The target is an alpha/beta hydrolase family protein from Vibrio, possibly a single domain of it. The site spans strands, helices and loops, mixing hydrophobic side chains, charges and exposed backbone. The binder is an antibody Fv. All structures and binding effects described here come from prediction rather than measurement.

Target sequence: MHGINATALDFASLIEKVDQSKYQIWVFNYPSGLSLSLNSKGLNNLLHTVVTEYKVQQLHVVAHSMGGLIVTNSIRQCQIGQLCNFVSSITTISSPFGGVASAKQGVEYSPIVMPAWVDLNPDGKFIAELFGSKTKNHTPHFLAFGYNSGELFNTNSNDGVIDLSSQLSRPAQLNADQILGYDENHLSILDNDDLFEDLSEFWLRSEQE

Starting binder: VH: QVQLVQSGAEVKKPGESVKVSCKASGYPFIGYAMHWVRQAPGQGLEWMGWILPGTGITQYNEKFKGRVTITADKSTSTAYMELSSLRSEDTAVYYCARLKYYDDYWGQGTTVTVSS VL: DIQMTQSPSSLSASVGDRVTITCKASQNIYSYLAWYQQKPGKAPKLLISSASSLQSGVPSRFSGSGSGTDFTLTISSLQPEDFATYFCQQELVWPLTFGQGTKVEIK

Predicted starting complex, target first:
Amino acid sequence: MHGINATALDFASLIEKVDQSKYQIWVFNYPSGLSLSLNSKGLNNLLHTVVTEYKVQQLHVVAHSMGGLIVTNSIRQCQIGQLCNFVSSITTISSPFGGVASAKQGVEYSPIVMPAWVDLNPDGKFIAELFGSKTKNHTPHFLAFGYNSGELFNTNSNDGVIDLSSQLSRPAQLNADQILGYDENHLSILDNDDLFEDLSEFWLRSEQE
Amino acid sequence: QVQLVQSGAEVKKPGESVKVSCKASGYPFIGYAMHWVRQAPGQGLEWMGWILPGTGITQYNEKFKGRVTITADKSTSTAYMELSSLRSEDTAVYYCARLKYYDDYWGQGTTVTVSS
Amino acid sequence: DIQMTQSPSSLSASVGDRVTITCKASQNIYSYLAWYQQKPGKAPKLLISSASSLQSGVPSRFSGSGSGTDFTLTISSLQPEDFATYFCQQELVWPLTFGQGTKVEIK
């Protein structure tokens, strides 16, 4: 049994494309207003429930925007005890791994309250430690990012919300096992057919490990 | 199985340009950044920049101040590094590399000698 | 740019000796530090990432420690094949920066 962790409203197109004869879909919605660290602990509790109560053997996690930071931190923490070996892959889509310099409010599905804004500080502890303390266990990571090739005069290309320098931060690039860009904005990337095809191929490769 | 094979040694004069190639095999070329790193004789390593071959997006070390151009050809799985306005201090071994937290692969190196 | 300073620049040791190489970053890099080994005429090879995580196939006599600004590579019992130059590299920000290297020679 395979599961997908997604925010249902913005993942509608992706959910419709998934072969549900092969995958079971799970949607994780996290509380608005909590810090990213607290939401990561909440996700860890859910993952433990998934394994122990529903007997899930392989899980693929798909996250968008700030959700990618939550997932990355959650997996980093649970890998220390080898408590997430059932997670076969993570896919992060348009995630601000370098933080948000102006604390701009994108069309993100993550909590948008003062604690979450502190964690999004590019110079803050959460961003700095997000890929730190690596263990021998590695979860396959597909880094999908958005850019706008039609905005040729933008000196720092972006997806309409998140700069490329944040989506492609150095620690994120070094962590990822696949890095692919899509000429899409922050939301339209979720509807991209090539992204779904690339994701499906990544799932199959990650299951064969 | 992953291999990075670089072009052969070059001898250049100051003010000329050099273009080093790096042909990749054994992995999905467009899904990984390709880095360029150089090493002057008896010296340490110096990072020059990277390219994401799928998009052509690059980032360069500011030390080279527009003298370096990194490109990729998706159809041949080959990355290129061009260094212009060569100086004697650009004499070095130039490496392409796929750098990740969990593994690395390096080309064999290309010696570039800049002499008058 | 983050400056990486290694110490010593070179050392000589006998087979079986414990060897310690230090690396200091000019600012906090948390645990974002890699160690590379380079043998003469060869490309560098990653030994350790994230300050302490050994790469697959790296002998257990190699270990890394430290965080923040001060890091250490230790070879617990030097072997003849460990004759090489060792580099640290910060993995936190662009540009990637390397230490100047430590040459390990067998007596």

Numbering runs sequentially along each chain, and binder residues are marked heavy or light. Each variant is built on and compared with the baseline, the best design so far.

What does heavy p.Ala33Ile do?

Result: It is predicted to be damaging. This CDR-H1 position goes from grazing target Gln173 to packing against Gln173 and Ile179, but heavy Leu52 loses target Leu168 and heavy Lys100 loses its salt bridge to target Asp177. The added bulk may displace neighbouring contacts.

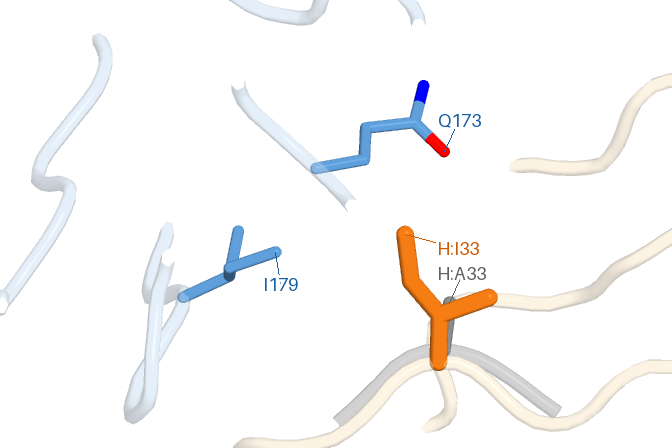
Heavy p.Ala33Ile beside target Gln173 and Ile179, with the old side chain gray, the new one orange and target residues blue. Here and below, any dashes link polar atoms that lie close in one sampled model; the description keeps to bonds found in a majority of the models.

How do heavy p.Tyr32Trp, heavy p.Tyr101His and light p.Tyr32Leu fare together?

Result: The combination is predicted to be damaging. Heavy Trp32 keeps its hold on target Asp177, but heavy His101 trades a backbone hydrogen bond with target Leu174 for a bond to Lys134. Light Leu32, lacking a hydroxyl, loses hydrogen bonds to the backbone of target Ala128, Phe131 and Gly132.

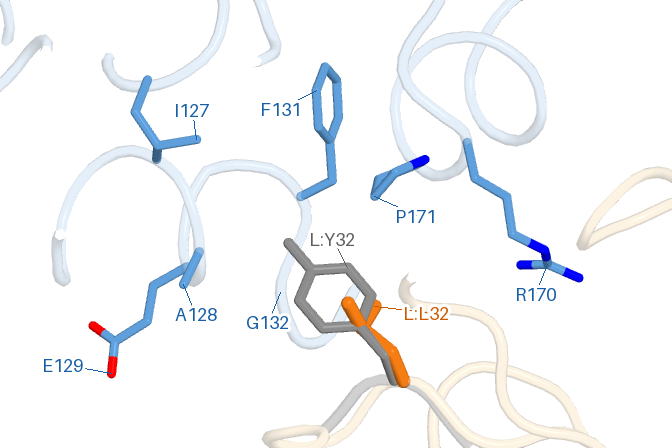
Light p.Tyr32Leu near target Ala128, Phe131, Gly132 and Pro171.

What about heavy p.Gly31His with heavy p.Gly54Gln?

Result: This pair is predicted to be advantageous and becomes the baseline. In CDR-H1, heavy His31 keeps the backbone pairing with target Ile179, hydrogen-bonds to Gln178 and packs against Leu180. In CDR-H2, heavy Gln54 reaches target Leu180 and bonds to the Gly181 backbone, where glycine made no lasting contact. Both side chains can pack and hydrogen-bond, which probably suits this exposed strand.

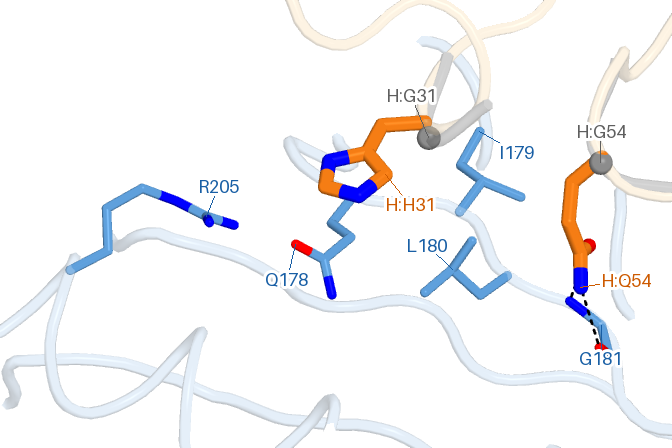
Heavy p.Gly31His and p.Gly54Gln along target Gln178 to Gly181.

What follows from light p.Tyr30Arg, p.Ser53Gly and p.Leu92Ala?

Result: The variant is predicted to be damaging. Light Arg30 retains target Ala128 but drops the tyrosine's contact with Glu129, while the two shortened residues lose their faint contacts. Thinner coverage of this helix is a plausible cause.

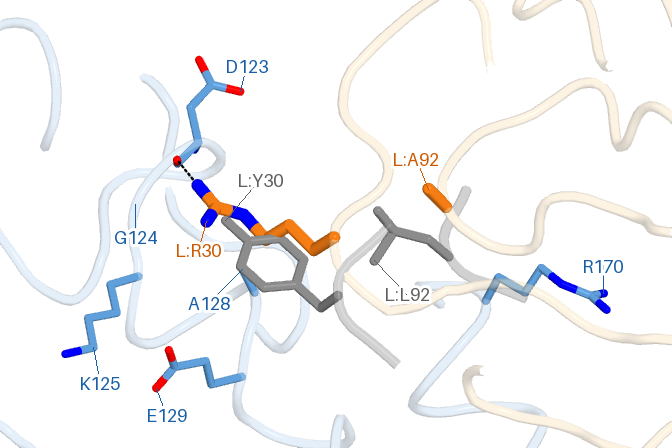
Light p.Tyr30Arg and p.Leu92Ala near target Ala128, Glu129 and Arg170.

How does CDR-H2 respond to heavy p.Trp50Asn, p.Ile57Met and p.Thr58Tyr?

Result: Together they are predicted to be damaging. Heavy Asn50 only brushes target Gln173, which the broad tryptophan ring covered. Heavy Met57 keeps target Phe145, Tyr147 and Leu164 but loses Leu152, and heavy Tyr58 makes no stable contact. Reduced packing may explain the decline.

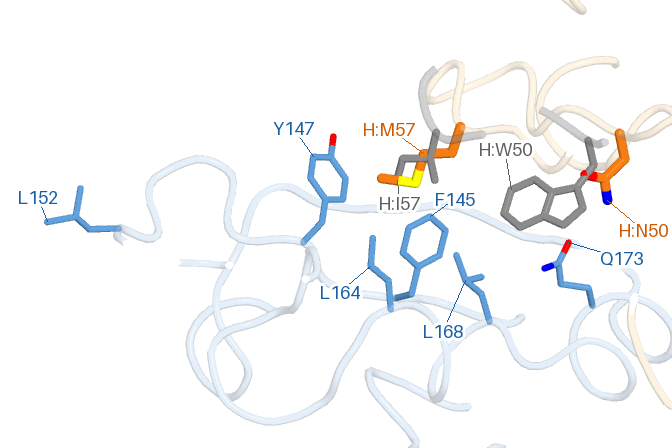
Heavy p.Ile57Met and p.Trp50Asn near target Phe145, Tyr147, Leu164 and Gln173.

What happens with heavy p.Thr55Val, heavy p.Lys100Pro and light p.Glu91Val?

Result: This set is predicted to be severely damaging. Heavy Pro100 forfeits the salt bridge to target Asp177 and the hydrogen bond to the Ala176 backbone, and proline may also distort CDR-H3. Heavy Val55 loses target Gly181, while light Val91 gains packing against target Leu174.

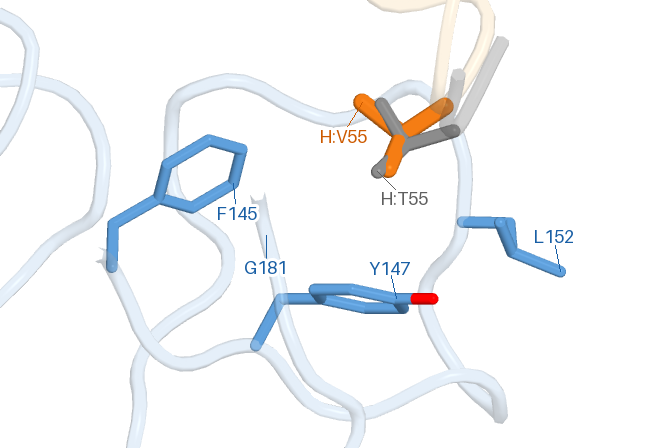
Heavy p.Thr55Val near target Tyr147 and Gly181.

What is the effect of heavy p.Lys100Arg?

Result: The mutation is predicted to be advantageous and joins the baseline. Arginine makes the same bonds to target Ala176 and Asp177 as lysine, though its broad guanidinium group may hold them in better geometry. Elsewhere, heavy Tyr102 gains a hydrogen bond to target Asn175, and heavy Trp50 and Gln59 reach target Thr155.

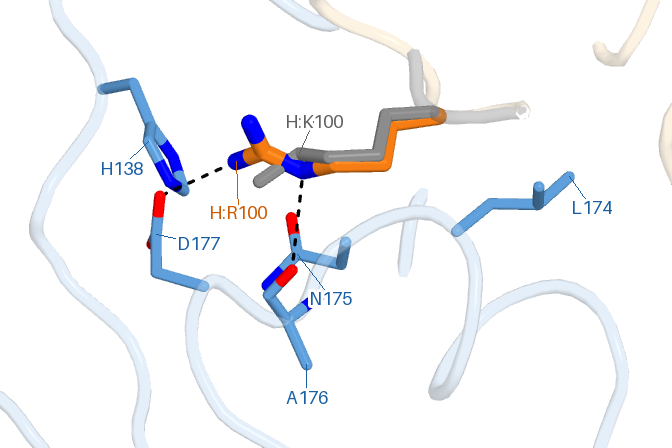
Heavy p.Lys100Arg beside target Ala176 and Asp177.

Where do heavy p.Thr55Tyr, light p.Tyr32Met and light p.Leu96Asn lead?

Result: They are predicted to be tolerated, with little net change, and are not kept. Light Met32 gives up the tyrosine's hydrogen bonds and touches only target Pro171. Heavy Tyr55 extends to target Phe153 and light Asn96 hydrogen-bonds to target Arg170, gains that may offset the loss.

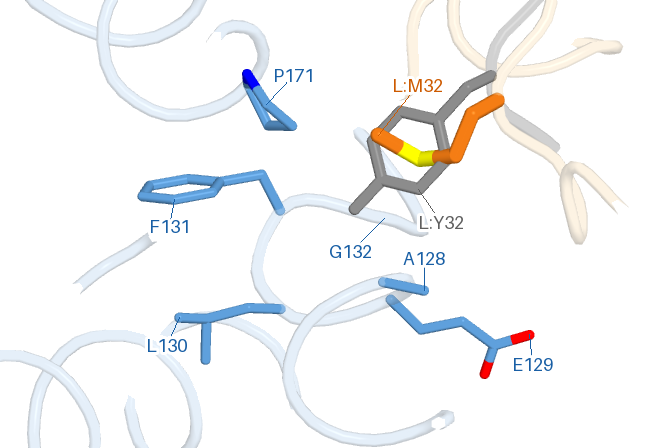
Light p.Tyr32Met near target Ala128, Phe131, Gly132 and Pro171.

What comes of heavy p.Thr58Val, heavy p.Tyr102Thr and light p.Tyr30Arg?

Result: This trio is predicted to be damaging. Heavy Thr102 still touches target His138 but loses the hydrogen bonds to His138 and Asn175, perhaps because it is too short. Heavy Val58 stays peripheral, and a new salt bridge from light Arg30 to target Glu129 does not rescue the variant.

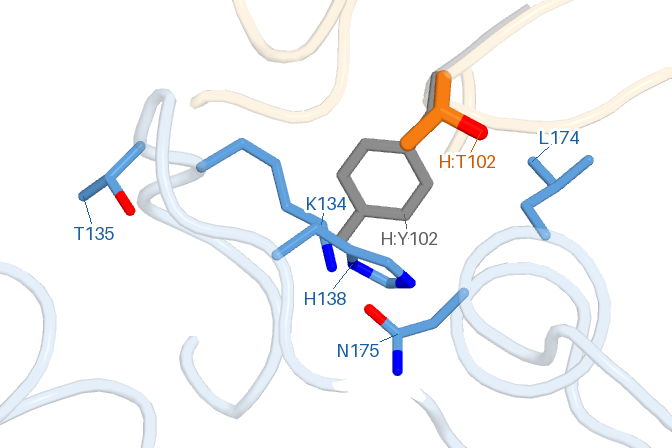
Heavy p.Tyr102Thr near target Lys134, His138 and Asn175.

How about heavy p.Ala33Lys, p.Arg100Ser and p.Tyr102Phe?

Result: The variant is predicted to be severely damaging. No reliable bound arrangement emerges, so its contacts cannot be read. Chemically, it removes the charge facing target Asp177 and the hydroxyl of heavy Tyr102, and puts a long, charged side chain where alanine sat.

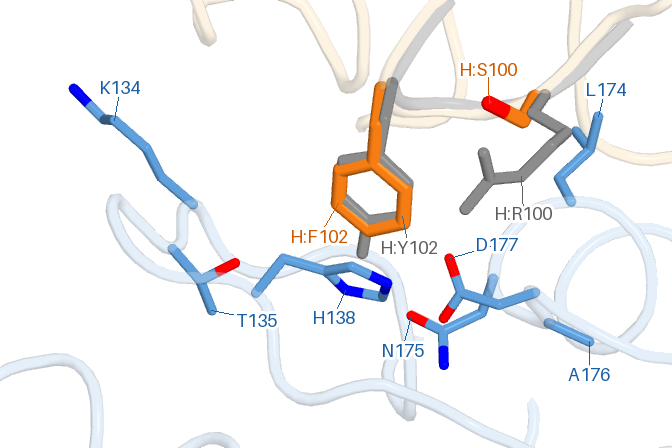
Heavy p.Tyr102Phe and p.Arg100Ser with target His138, Asn175 and Asp177.

What do heavy p.Arg100Lys and p.Tyr101Ala do together?

Result: The pair is predicted to be damaging. Heavy Lys100 keeps the salt bridge but misses the backbone of target Ala176. Heavy Ala101 holds target Leu174 while shedding Lys134, Pro171 and Asn175, and heavy Tyr102 also loses target Asn175. Giving up arginine probably contributes, as that position's single mutation suggests.

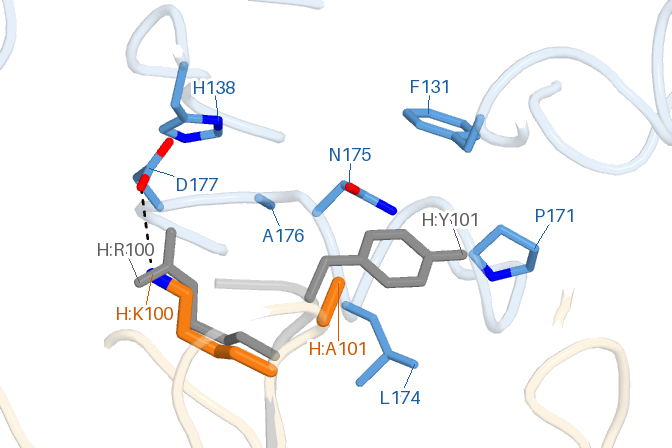
Heavy p.Tyr101Ala and p.Arg100Lys near target Leu174 to Asp177.

How does light p.Tyr32Glu fare?

Result: It is predicted to be tolerated, roughly matching the baseline, which stays. The ring's packing and backbone hydrogen bonds give way to a salt bridge with target Lys134, which also gains a bond from light Ser50. Charge pairing apparently compensates at this CDR-L1 position.

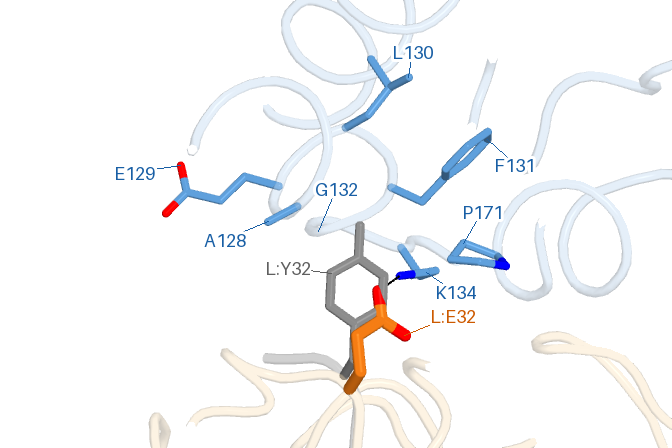
Light p.Tyr32Glu near target Phe131, Gly132 and Lys134.

What happens with heavy p.Tyr32Asn, heavy p.Thr58Lys and light p.Ser53Trp?

Result: These mutations are predicted to be tolerated, making little difference, and are left behind. Heavy Asn32 still bonds to the backbone of target Asp177, heavy Lys58 stays peripheral, and light Trp53 packs against target Thr135 and Lys136. Heavy Arg100 loses both its bonds, so the contacts do not readily explain the even outcome.

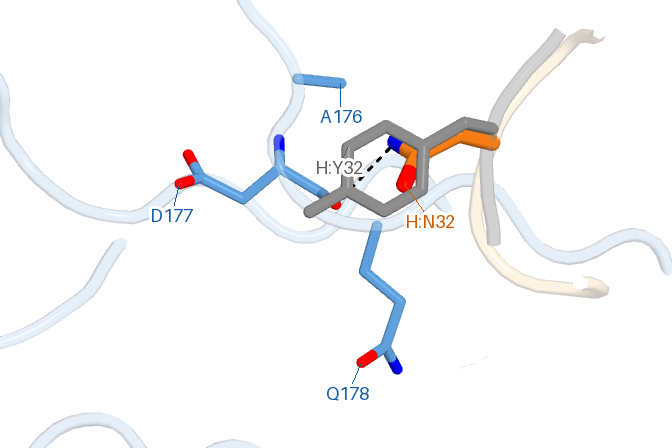
Heavy p.Tyr32Asn beside target Ala176, Asp177 and Gln178.

What about heavy p.His31Leu, heavy p.Gln54Val and light p.Leu96Lys?

Result: The combination is predicted to be severely damaging. Heavy Leu31 preserves the histidine's packing and backbone pairing, but heavy Val54 cannot hydrogen-bond to target Gly181. Light Lys96 places a positive charge next to target Arg170, and repulsion probably adds to the cost.

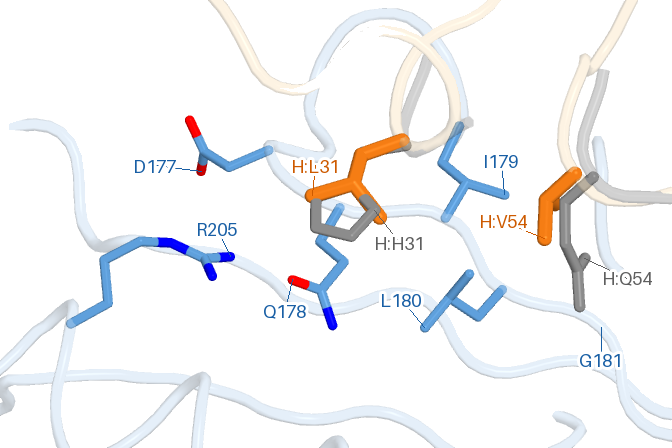
Heavy p.His31Leu and p.Gln54Val along target Gln178 to Gly181.

What follows from heavy p.Tyr101Ala, heavy p.Tyr102Gln and light p.Trp94Tyr?

Result: This variant is predicted to be advantageous and becomes the baseline. In CDR-L3, light Tyr94 stays against target Arg170 and adds packing and a hydrogen bond with Gln173. Heavy Ala101 keeps the backbone bond with target Leu174, and heavy Gln102 still hydrogen-bonds to target His138. Those bonds may matter more than the lost aromatic bulk, although no mutation can be credited alone.

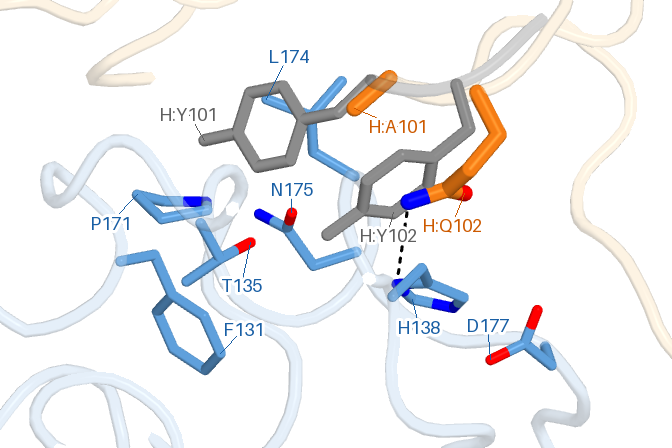
Heavy p.Tyr102Gln and p.Tyr101Ala near target His138, Leu174 and Asn175.

What do heavy p.Thr55Gly, p.Arg100Gly and p.Ala101Tyr do?

Result: They are predicted to be damaging. Heavy Gly55 loses target Tyr147 and Gly181, and heavy Gly100 loses target Ala176 and Asp177. Heavy Tyr101 adds packing against target His138 and Asn175, but heavy Gln102 no longer hydrogen-bonds to His138. The glycines may also loosen their loops.

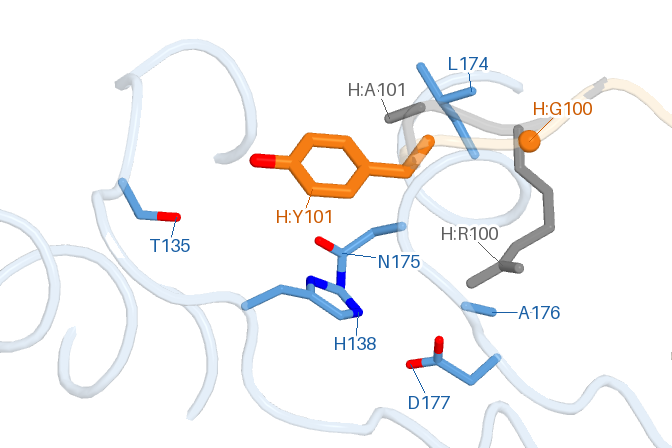
Heavy p.Ala101Tyr and p.Arg100Gly near target His138, Leu174 and Asp177.

The best design overall carries heavy p.Gly31His, p.Gly54Gln, p.Lys100Arg, p.Tyr101Ala and p.Tyr102Gln, plus light p.Trp94Tyr. It is predicted to be far better than the start, with a confidently modelled interface.

Final binder: VH: QVQLVQSGAEVKKPGESVKVSCKASGYPFIHYAMHWVRQAPGQGLEWMGWILPQTGITQYNEKFKGRVTITADKSTSTAYMELSSLRSEDTAVYYCARLRAQDDYWGQGTTVTVSS VL: DIQMTQSPSSLSASVGDRVTITCKASQNIYSYLAWYQQKPGKAPKLLISSASSLQSGVPSRFSGSGSGTDFTLTISSLQPEDFATYFCQQELVYPLTFGQGTKVEIK

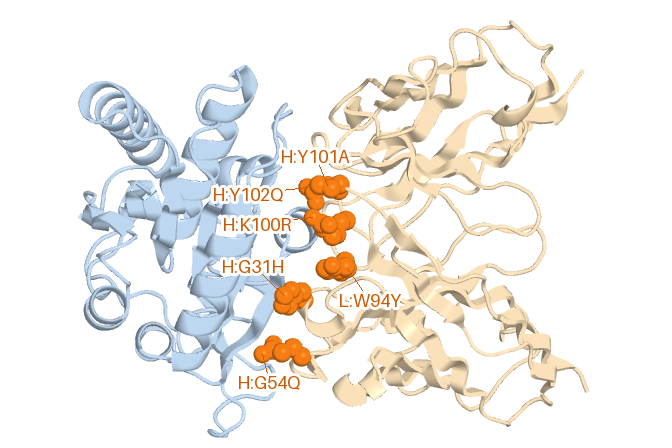
The final complex, target pale blue and binder pale orange, with side chains that differ from the start as orange spheres.

What does this target want from a binder?

The predictions favor arginine at heavy 100, facing target Ala176 and Asp177, and side chains that both pack and hydrogen-bond at heavy 31 and 54, along the Gln178 to Gly181 strand. Heavy Leu52 and Ile57 supply hydrophobic cover around target Phe145, while heavy Trp50 and light Tyr94 meet target Gln173. Heavy 101 can be small, bonding through its backbone to target Leu174, when accompanied by heavy Gln102 reaching target His138 and by light Tyr94. Light 32 accepts tyrosine or glutamate.

The predictions disfavor bulk at heavy 33. With less certainty, since these mutations came in groups, they also disfavor removing the charge at heavy 100, replacing light Tyr30 with arginine, and putting a positive charge at light 96 beside target Arg170.